# Mutating a nanobody against UPF0102 protein A2Y22_02445

The starting design was a nanobody directed at UPF0102 protein A2Y22_02445 from Eubacteriales. The structures and binding effects described here all came from computation, not measurement.

Target sequence (possibly one domain of the protein): MNKRKIGGEAEEVAAKYLESKGYKIVEKNYNCSFGEIDIIARKDGFFIFIEVKYRRDLSYGYPVEAVTYSKQKVIRKVATLYIKHKNLIFEKNFRFDVVGILGELEFPTISLIENAF

Starting nanobody: QVQLVESGGGSVQAGGSLRLSCAASGSTFSIDVLGWFRQAPGKEREGVAALRTSSGRAYYANSVKGRFTVSLDNAKNTVYLQMNSLKPEDTALYYCAASLGPLRYLGFSSYYKYWGQGTQVTVSA

Residues are numbered sequentially along each chain, not by an antibody scheme. The binder sat across a helical face of the target and a neighbouring loop. In its CDR3, R104 formed salt bridges with target E9 and E12, while Y105 hydrogen-bonded to target E12 and lay against E12, V13, K16 and L105. The backbones of binder L106 and G107 hydrogen-bonded to that of target E106 in the loop, and binder F108 rested on target K16 and I110.

Target F107 was met by binder L106 and by A50 and Y59 of CDR2. Binder R57 paired with target E104, and in the framework, E44 paired with target K21 and N62 touched target L102.

Mutations are given at binder positions. Each variant was made from, and compared with, the best design at that point, called the parent sequence.

1. S110D was expected to leave the complex with the target about as strong as before. Binder S110 in CDR3 had made no lasting contact, whereas the aspartate formed a salt bridge with target K16. An exposed ion pair may recover little more than the cost of displacing water from its charges. The parent sequence was kept.

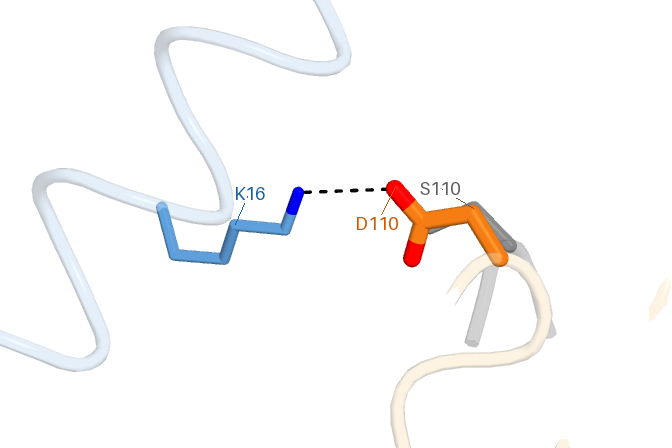
Binder mutation S110D is shown beside target K16, with the old side chain gray, the new one orange and target residues blue. These views use one predicted model apiece and draw its polar contacts as dashes; the text follows the consensus of the predictions, so the two can differ.

2. G107K/Y111W was likely, relative to the parent sequence, to be very detrimental to binding. Binder G107 had bonded to the backbone of target E106, and binder Y111 had only grazed target K16. The variant could not be placed reliably on the target and was dropped. Added bulk in CDR3 was a possible cause, but neither mutation could be singled out.

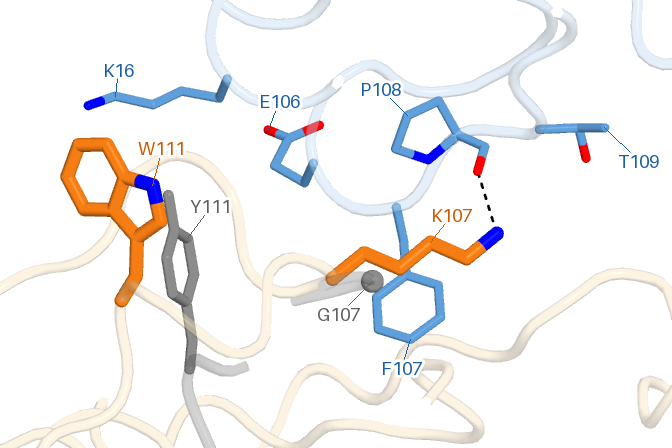
Binder mutations G107K/Y111W are shown with target K16, E106, F107, P108 and T109.

3. G107H was evaluated next and gave a looser predicted binder than the parent sequence. The histidine lay against target F107 and P108, but the backbone hydrogen bond to target E106 disappeared, and binder F108 lost touch with target I110. The flat, polar ring may have fitted only by shifting its CDR3 neighbours. Glycine was retained.

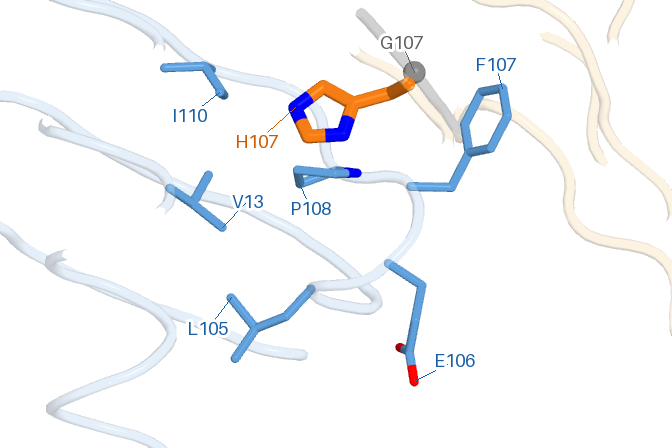
Binder mutation G107H is shown with target V13, L105, E106, F107, P108 and I110.

4. Y59W/Y111R was expected to weaken the complex greatly. Binder Y59 had rested on target E106 and F107, and binder Y111 had brushed target K16. No dependable binding arrangement emerged. Tryptophan might have crowded the target loop, and arginine might have repelled the lysine, but the effects were not separated. Neither mutation was kept.

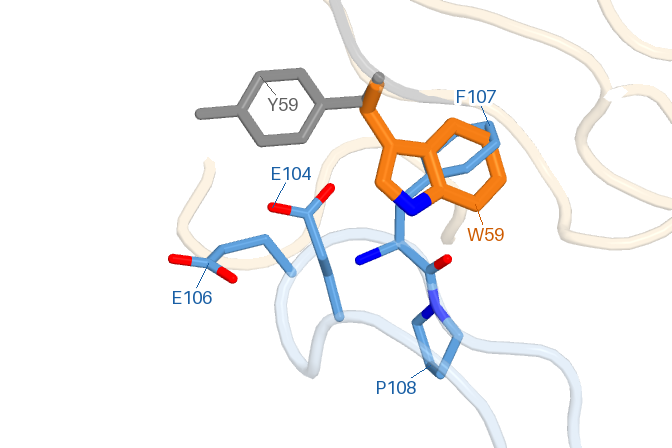
Binder mutation Y59W, overlaid on the parent's pose, is shown with target E104, E106, F107 and P108.

5. R104P/L106N was likely to be highly unfavourable for binding, relative to the parent sequence. Binder R104 had paired with target E9 and E12, while binder L106 had bonded to the backbone of target E106 and leaned on target F107. Proline removed a positive charge and restricted the backbone, and asparagine put a polar amide in place of a hydrocarbon group. Either could explain why the model found no convincing pose. The variant was set aside.

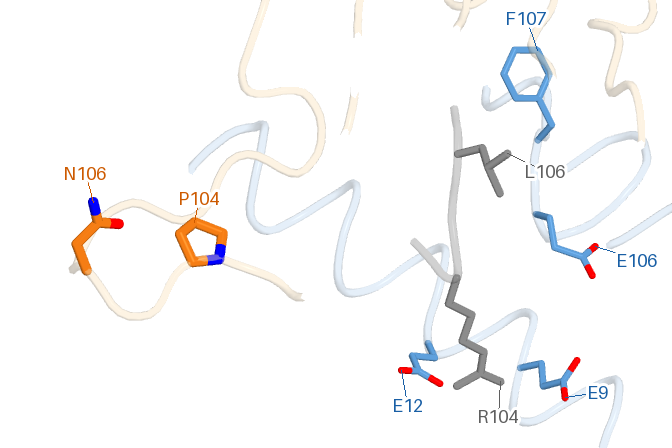
Binder mutations R104P/L106N, overlaid on the parent's pose, are shown with target E9, E12, E106 and F107.

6. D32S/Y111E, when evaluated, gave a tighter predicted binder than the parent sequence. Binder position 32 in CDR1 had no persistent target contact before or after. In CDR3, where Y111 had only grazed target K16, the glutamate lay along that lysine and formed a salt bridge with it.

Glutamate was the more obvious source of the gain, although neither mutation was tested alone. Since S110D had also paired with target K16 without predicted benefit, the placement of the charge may have mattered. D32S/Y111E became the parent sequence.

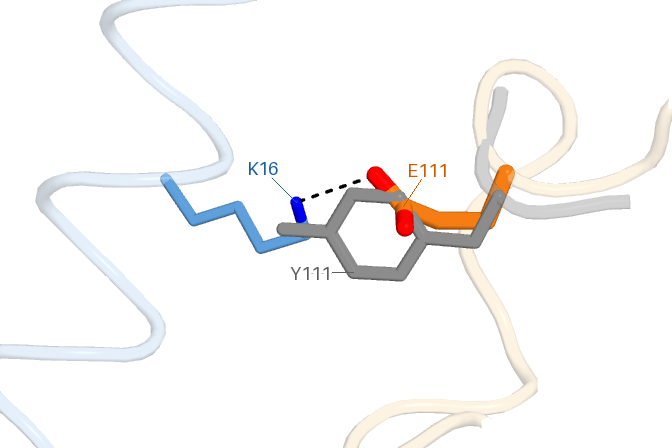
Binder mutation Y111E is shown beside target K16.

7. Y59E/Y105I was expected to weaken the complex severely. Binder Y59 had covered target E106 and F107, and binder Y105 had lain across target E12, V13 and L105. The variant had no trustworthy pose. It lacked both aromatic rings and brought an acid toward an already acidic target loop, either of which could have been costly. Both tyrosines stayed.

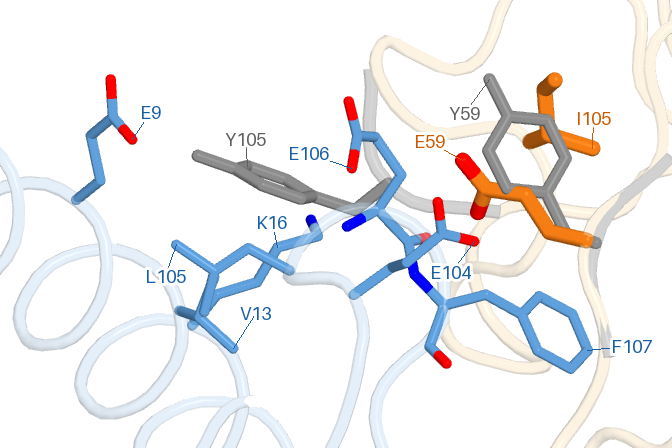
Binder mutations Y59E/Y105I, overlaid on the parent's pose, are shown with target E9, V13, K16, E104, L105, E106 and F107.

8. R52W/F108W was likely, compared with the parent sequence, to harm binding greatly. Binder R52 in CDR2 had only skimmed target E106, while binder F108 had nestled against target K16, Y17 and I110. The position of the variant on the target was too uncertain to assign new contacts. An indole may have been too large at either site, and the pair was discarded.

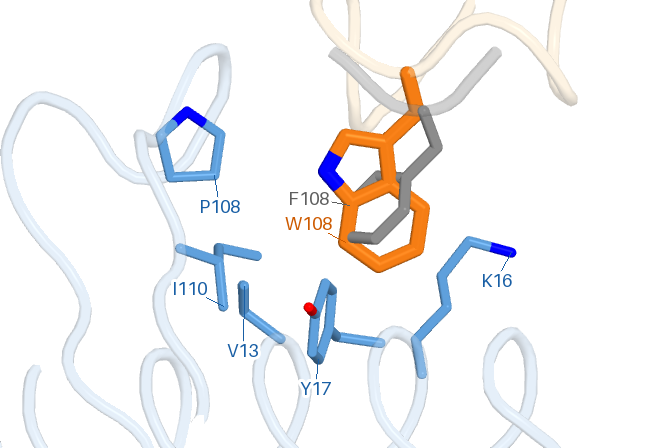
Binder mutation F108W is shown with target V13, K16, Y17, P108 and I110.

9. G107I was the next mutation evaluated, and the resulting binder was predicted to be tighter than the parent sequence. In that parent, the glycine made only glancing contact with target E106 and F107. Isoleucine settled against target F107 and P108 and, unlike histidine, also formed the backbone hydrogen bond with target E106. Its branched hydrocarbon probably covered this nonpolar patch while keeping the backbones aligned.

Elsewhere, binder R104 exchanged its salt bridge with target E12 for one with target E106. Binder N62 left target L102, and binder E111 no longer lay along target K16, though their salt bridge remained. G107I joined D32S/Y111E in the parent sequence.

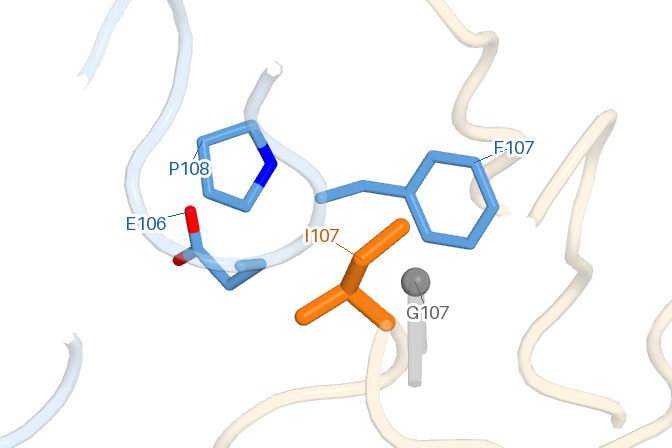
Binder mutation G107I is shown with target E106, F107 and P108.

10. L106R/F108A was expected to destabilize the complex greatly. Binder L106 had rested on target E106 and F107, and binder F108 had spanned target V13, K16, Y17 and I110. No reliable pose was obtained. Placing a charge against an aromatic ring and stripping away a large hydrophobic side chain were both plausible causes. The parent sequence stood.

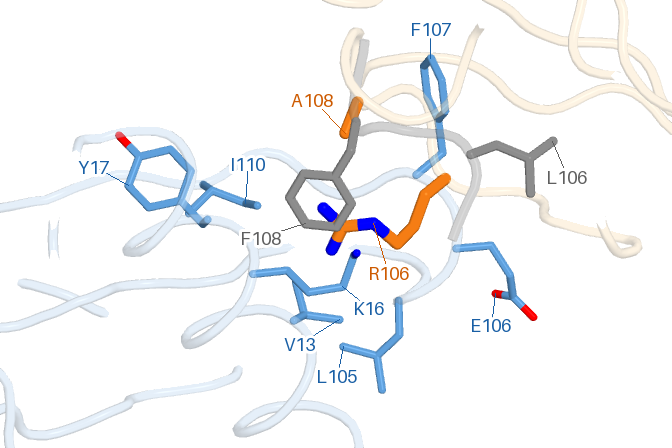
Binder mutations L106R/F108A, overlaid on the parent's pose, are shown with target V13, K16, Y17, L105, E106, F107 and I110.

11. F108I was likely to be detrimental to binding, relative to the parent sequence. Isoleucine still met target K16 and Y17 but fell short of V13 and I110, and binder R104 lost its salt bridge with target E106. Hydrophobic character alone was apparently insufficient without the reach of the phenyl ring. The mutation was not adopted.

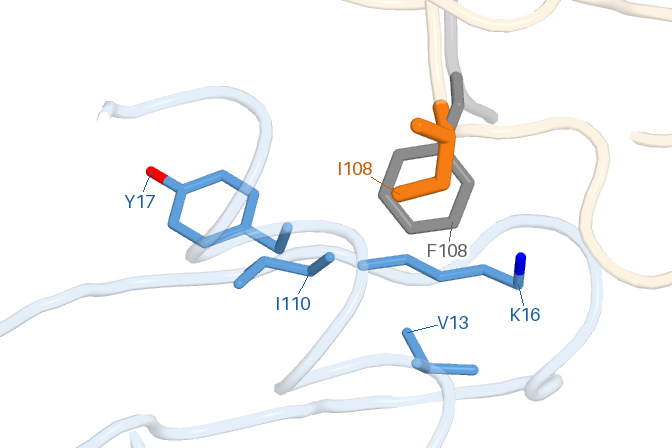
Binder mutation F108I is shown with target V13, K16, Y17 and I110.

12. L106G, on evaluation, gave a much looser predicted binder than the parent sequence. The backbone hydrogen bond with target E106 survived, but the leucine's contacts with target E106 and F107 vanished. Binder R104 also parted from target E106, and binder Y105 lost its hydrogen bond to target E12. The leucine thus seemed both to cover the target loop and to steady CDR3, which a flexible glycine could not do. Leucine was kept.

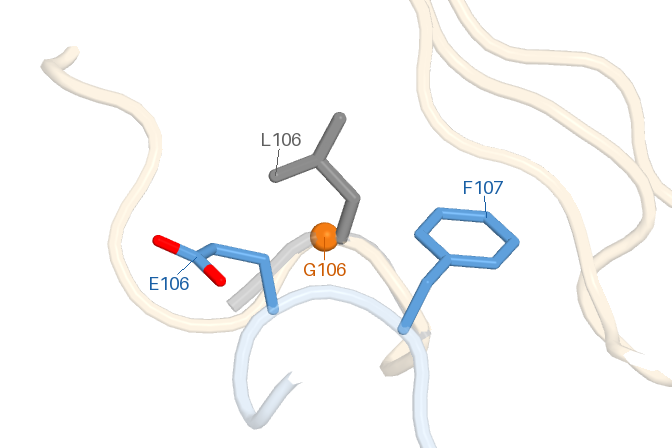
Binder mutation L106G is shown with target E106 and F107.

13. I107N/E111Y was expected to weaken the complex substantially. Asparagine still touched target F107 and P108 and hydrogen-bonded to the backbone of P108, but the backbone bond with target E106 was lost. The restored tyrosine merely brushed target K16, with no salt bridge. Binder R104 also let go of target E106, and binder Y105 of target E12. The new hydrogen bond evidently did not offset these losses, which could not be apportioned between the mutations. Neither was carried forward.

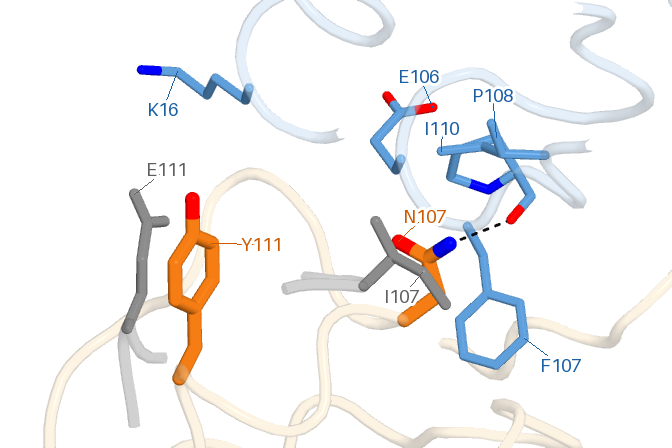
Binder mutations I107N/E111Y are shown with target K16, E106, F107, P108 and I110.

14. F108L was likely, relative to the parent sequence, to impair binding. Like isoleucine, leucine kept contact with target K16 and Y17 but not V13 or I110, and the salt bridge between binder R104 and target E106 was again lost. The agreement suggested that this site needed the breadth of a ring, however an aliphatic chain was branched. Phenylalanine remained.

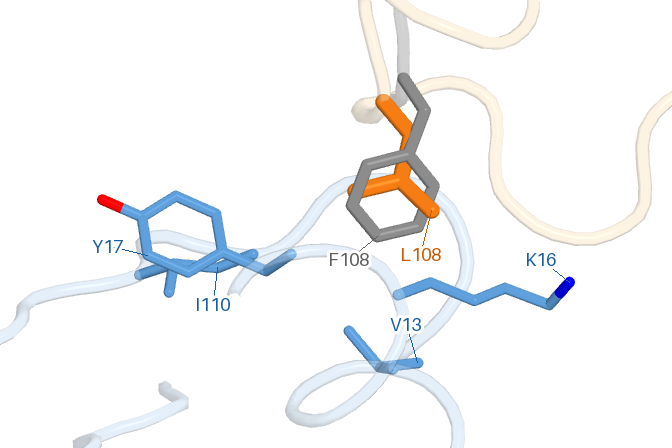
Binder mutation F108L is shown with target V13, K16, Y17 and I110.

15. A50G/F108Y was evaluated and yielded a looser predicted binder than the parent sequence. Without its methyl group, binder position 50 hardly reached target F107. The tyrosine stayed against target K16 and Y17 and hydrogen-bonded to the backbone of V13, but gave up the nonpolar contacts with V13 and I110. Binder N62 and E111 regained their packing with target L102 and K16, respectively. Lost hydrophobic contact at either mutated site may have outweighed these gains, and the variant was dropped.

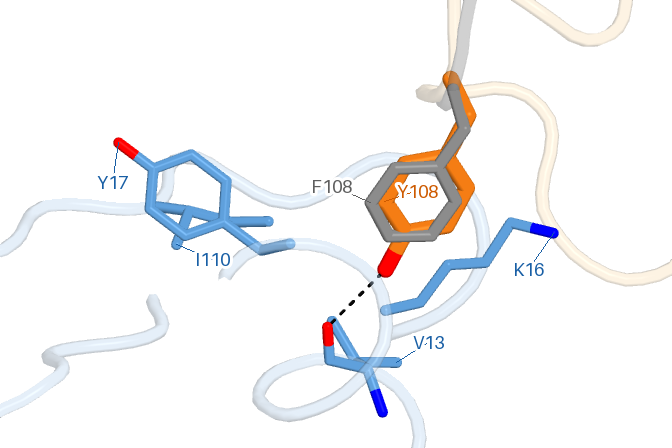
Binder mutation F108Y is shown with target V13, K16, Y17 and I110.

16. I107T was expected to weaken the complex. Threonine still lay against target F107 and P108, but the backbone hydrogen bond with target E106 was absent. Both residues branch at the beta carbon, so isoleucine's advantage probably also depended on its larger, wholly nonpolar side chain. The parent sequence was unchanged.

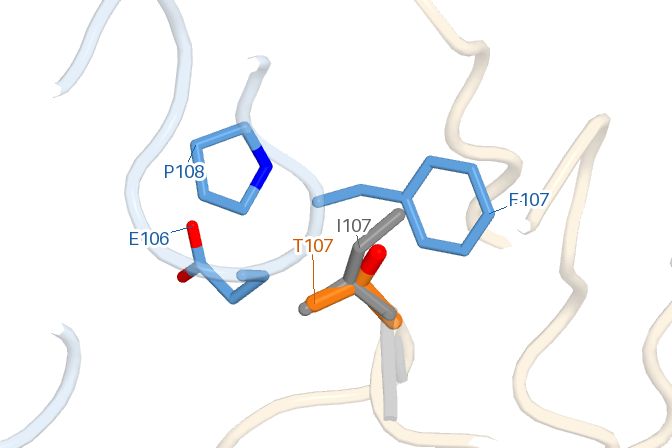
Binder mutation I107T is shown with target E106, F107 and P108.

17. Y59R/I107A was likely to be unfavourable for binding, relative to the parent sequence. Binder Y59 had rested on target E104, E106 and F107, and the arginine formed salt bridges with both glutamates while still touching F107. Alanine also touched target F107, but lost P108 and the backbone bond with E106.

The surrounding charges changed partners: binder R52 gained target E106, binder R104 moved from target E106 to E12, and binder R57 lost target E104. The new ion pairs therefore partly replaced old ones and may not have made up for the missing isoleucine, although neither mutation was isolated. The variant was not kept.

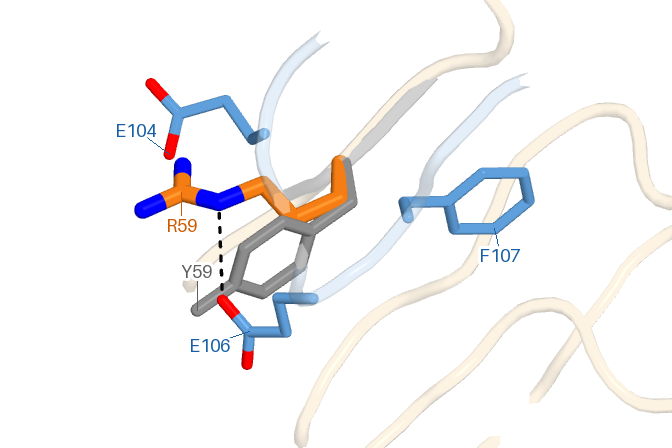
Binder mutation Y59R is shown with target E104, E106 and F107.

The best design overall carried D32S/G107I/Y111E. It was predicted to bind far better than the starting nanobody, and its interface was modelled with confidence.

Final nanobody: QVQLVESGGGSVQAGGSLRLSCAASGSTFSISVLGWFRQAPGKEREGVAALRTSSGRAYYANSVKGRFTVSLDNAKNTVYLQMNSLKPEDTALYYCAASLGPLRYLIFSSEYKYWGQGTQVTVSA

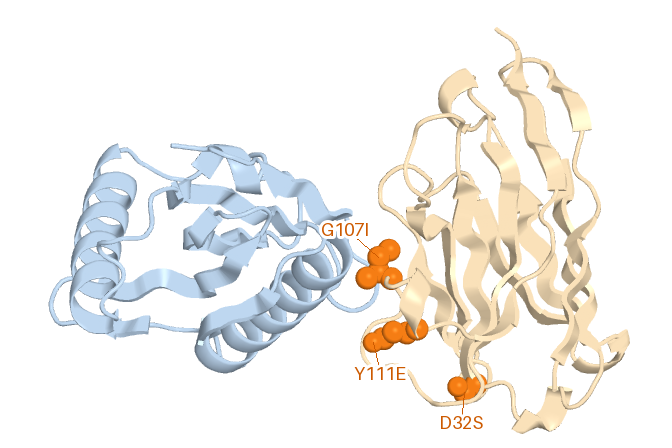
The final complex is shown with the target pale blue, the binder pale orange and the side chains that differ from the start as orange spheres.

Against this target, the predictions favoured a hydrophobic centre in CDR3. Leucine at binder position 106 and isoleucine at 107 covered the target loop around F107 while bonding to the backbone of target E106. Phenylalanine at binder position 108 spanned target V13, K16, Y17 and I110. Single mutations supported each of these choices.

Around that centre, the favoured design placed complementary charges: binder E111 against target K16, R104 against E9 and E106, R57 against E104, and E44 against K21. It also kept binder Y105 on the helical face, and A50 and Y59 against target F107. These positions were changed only in pairs or not at all, so their individual worth was less certain.

The predictions argued against glycine at binder position 106, small or polar residues at 107, and aliphatic replacements at 108. Every variant that introduced tryptophan also fared poorly, though always with a second mutation. Added salt bridges and hydrogen bonds did not by themselves ensure tighter predicted binding, particularly when nonpolar contact or the backbone pairing with target E106 was given up.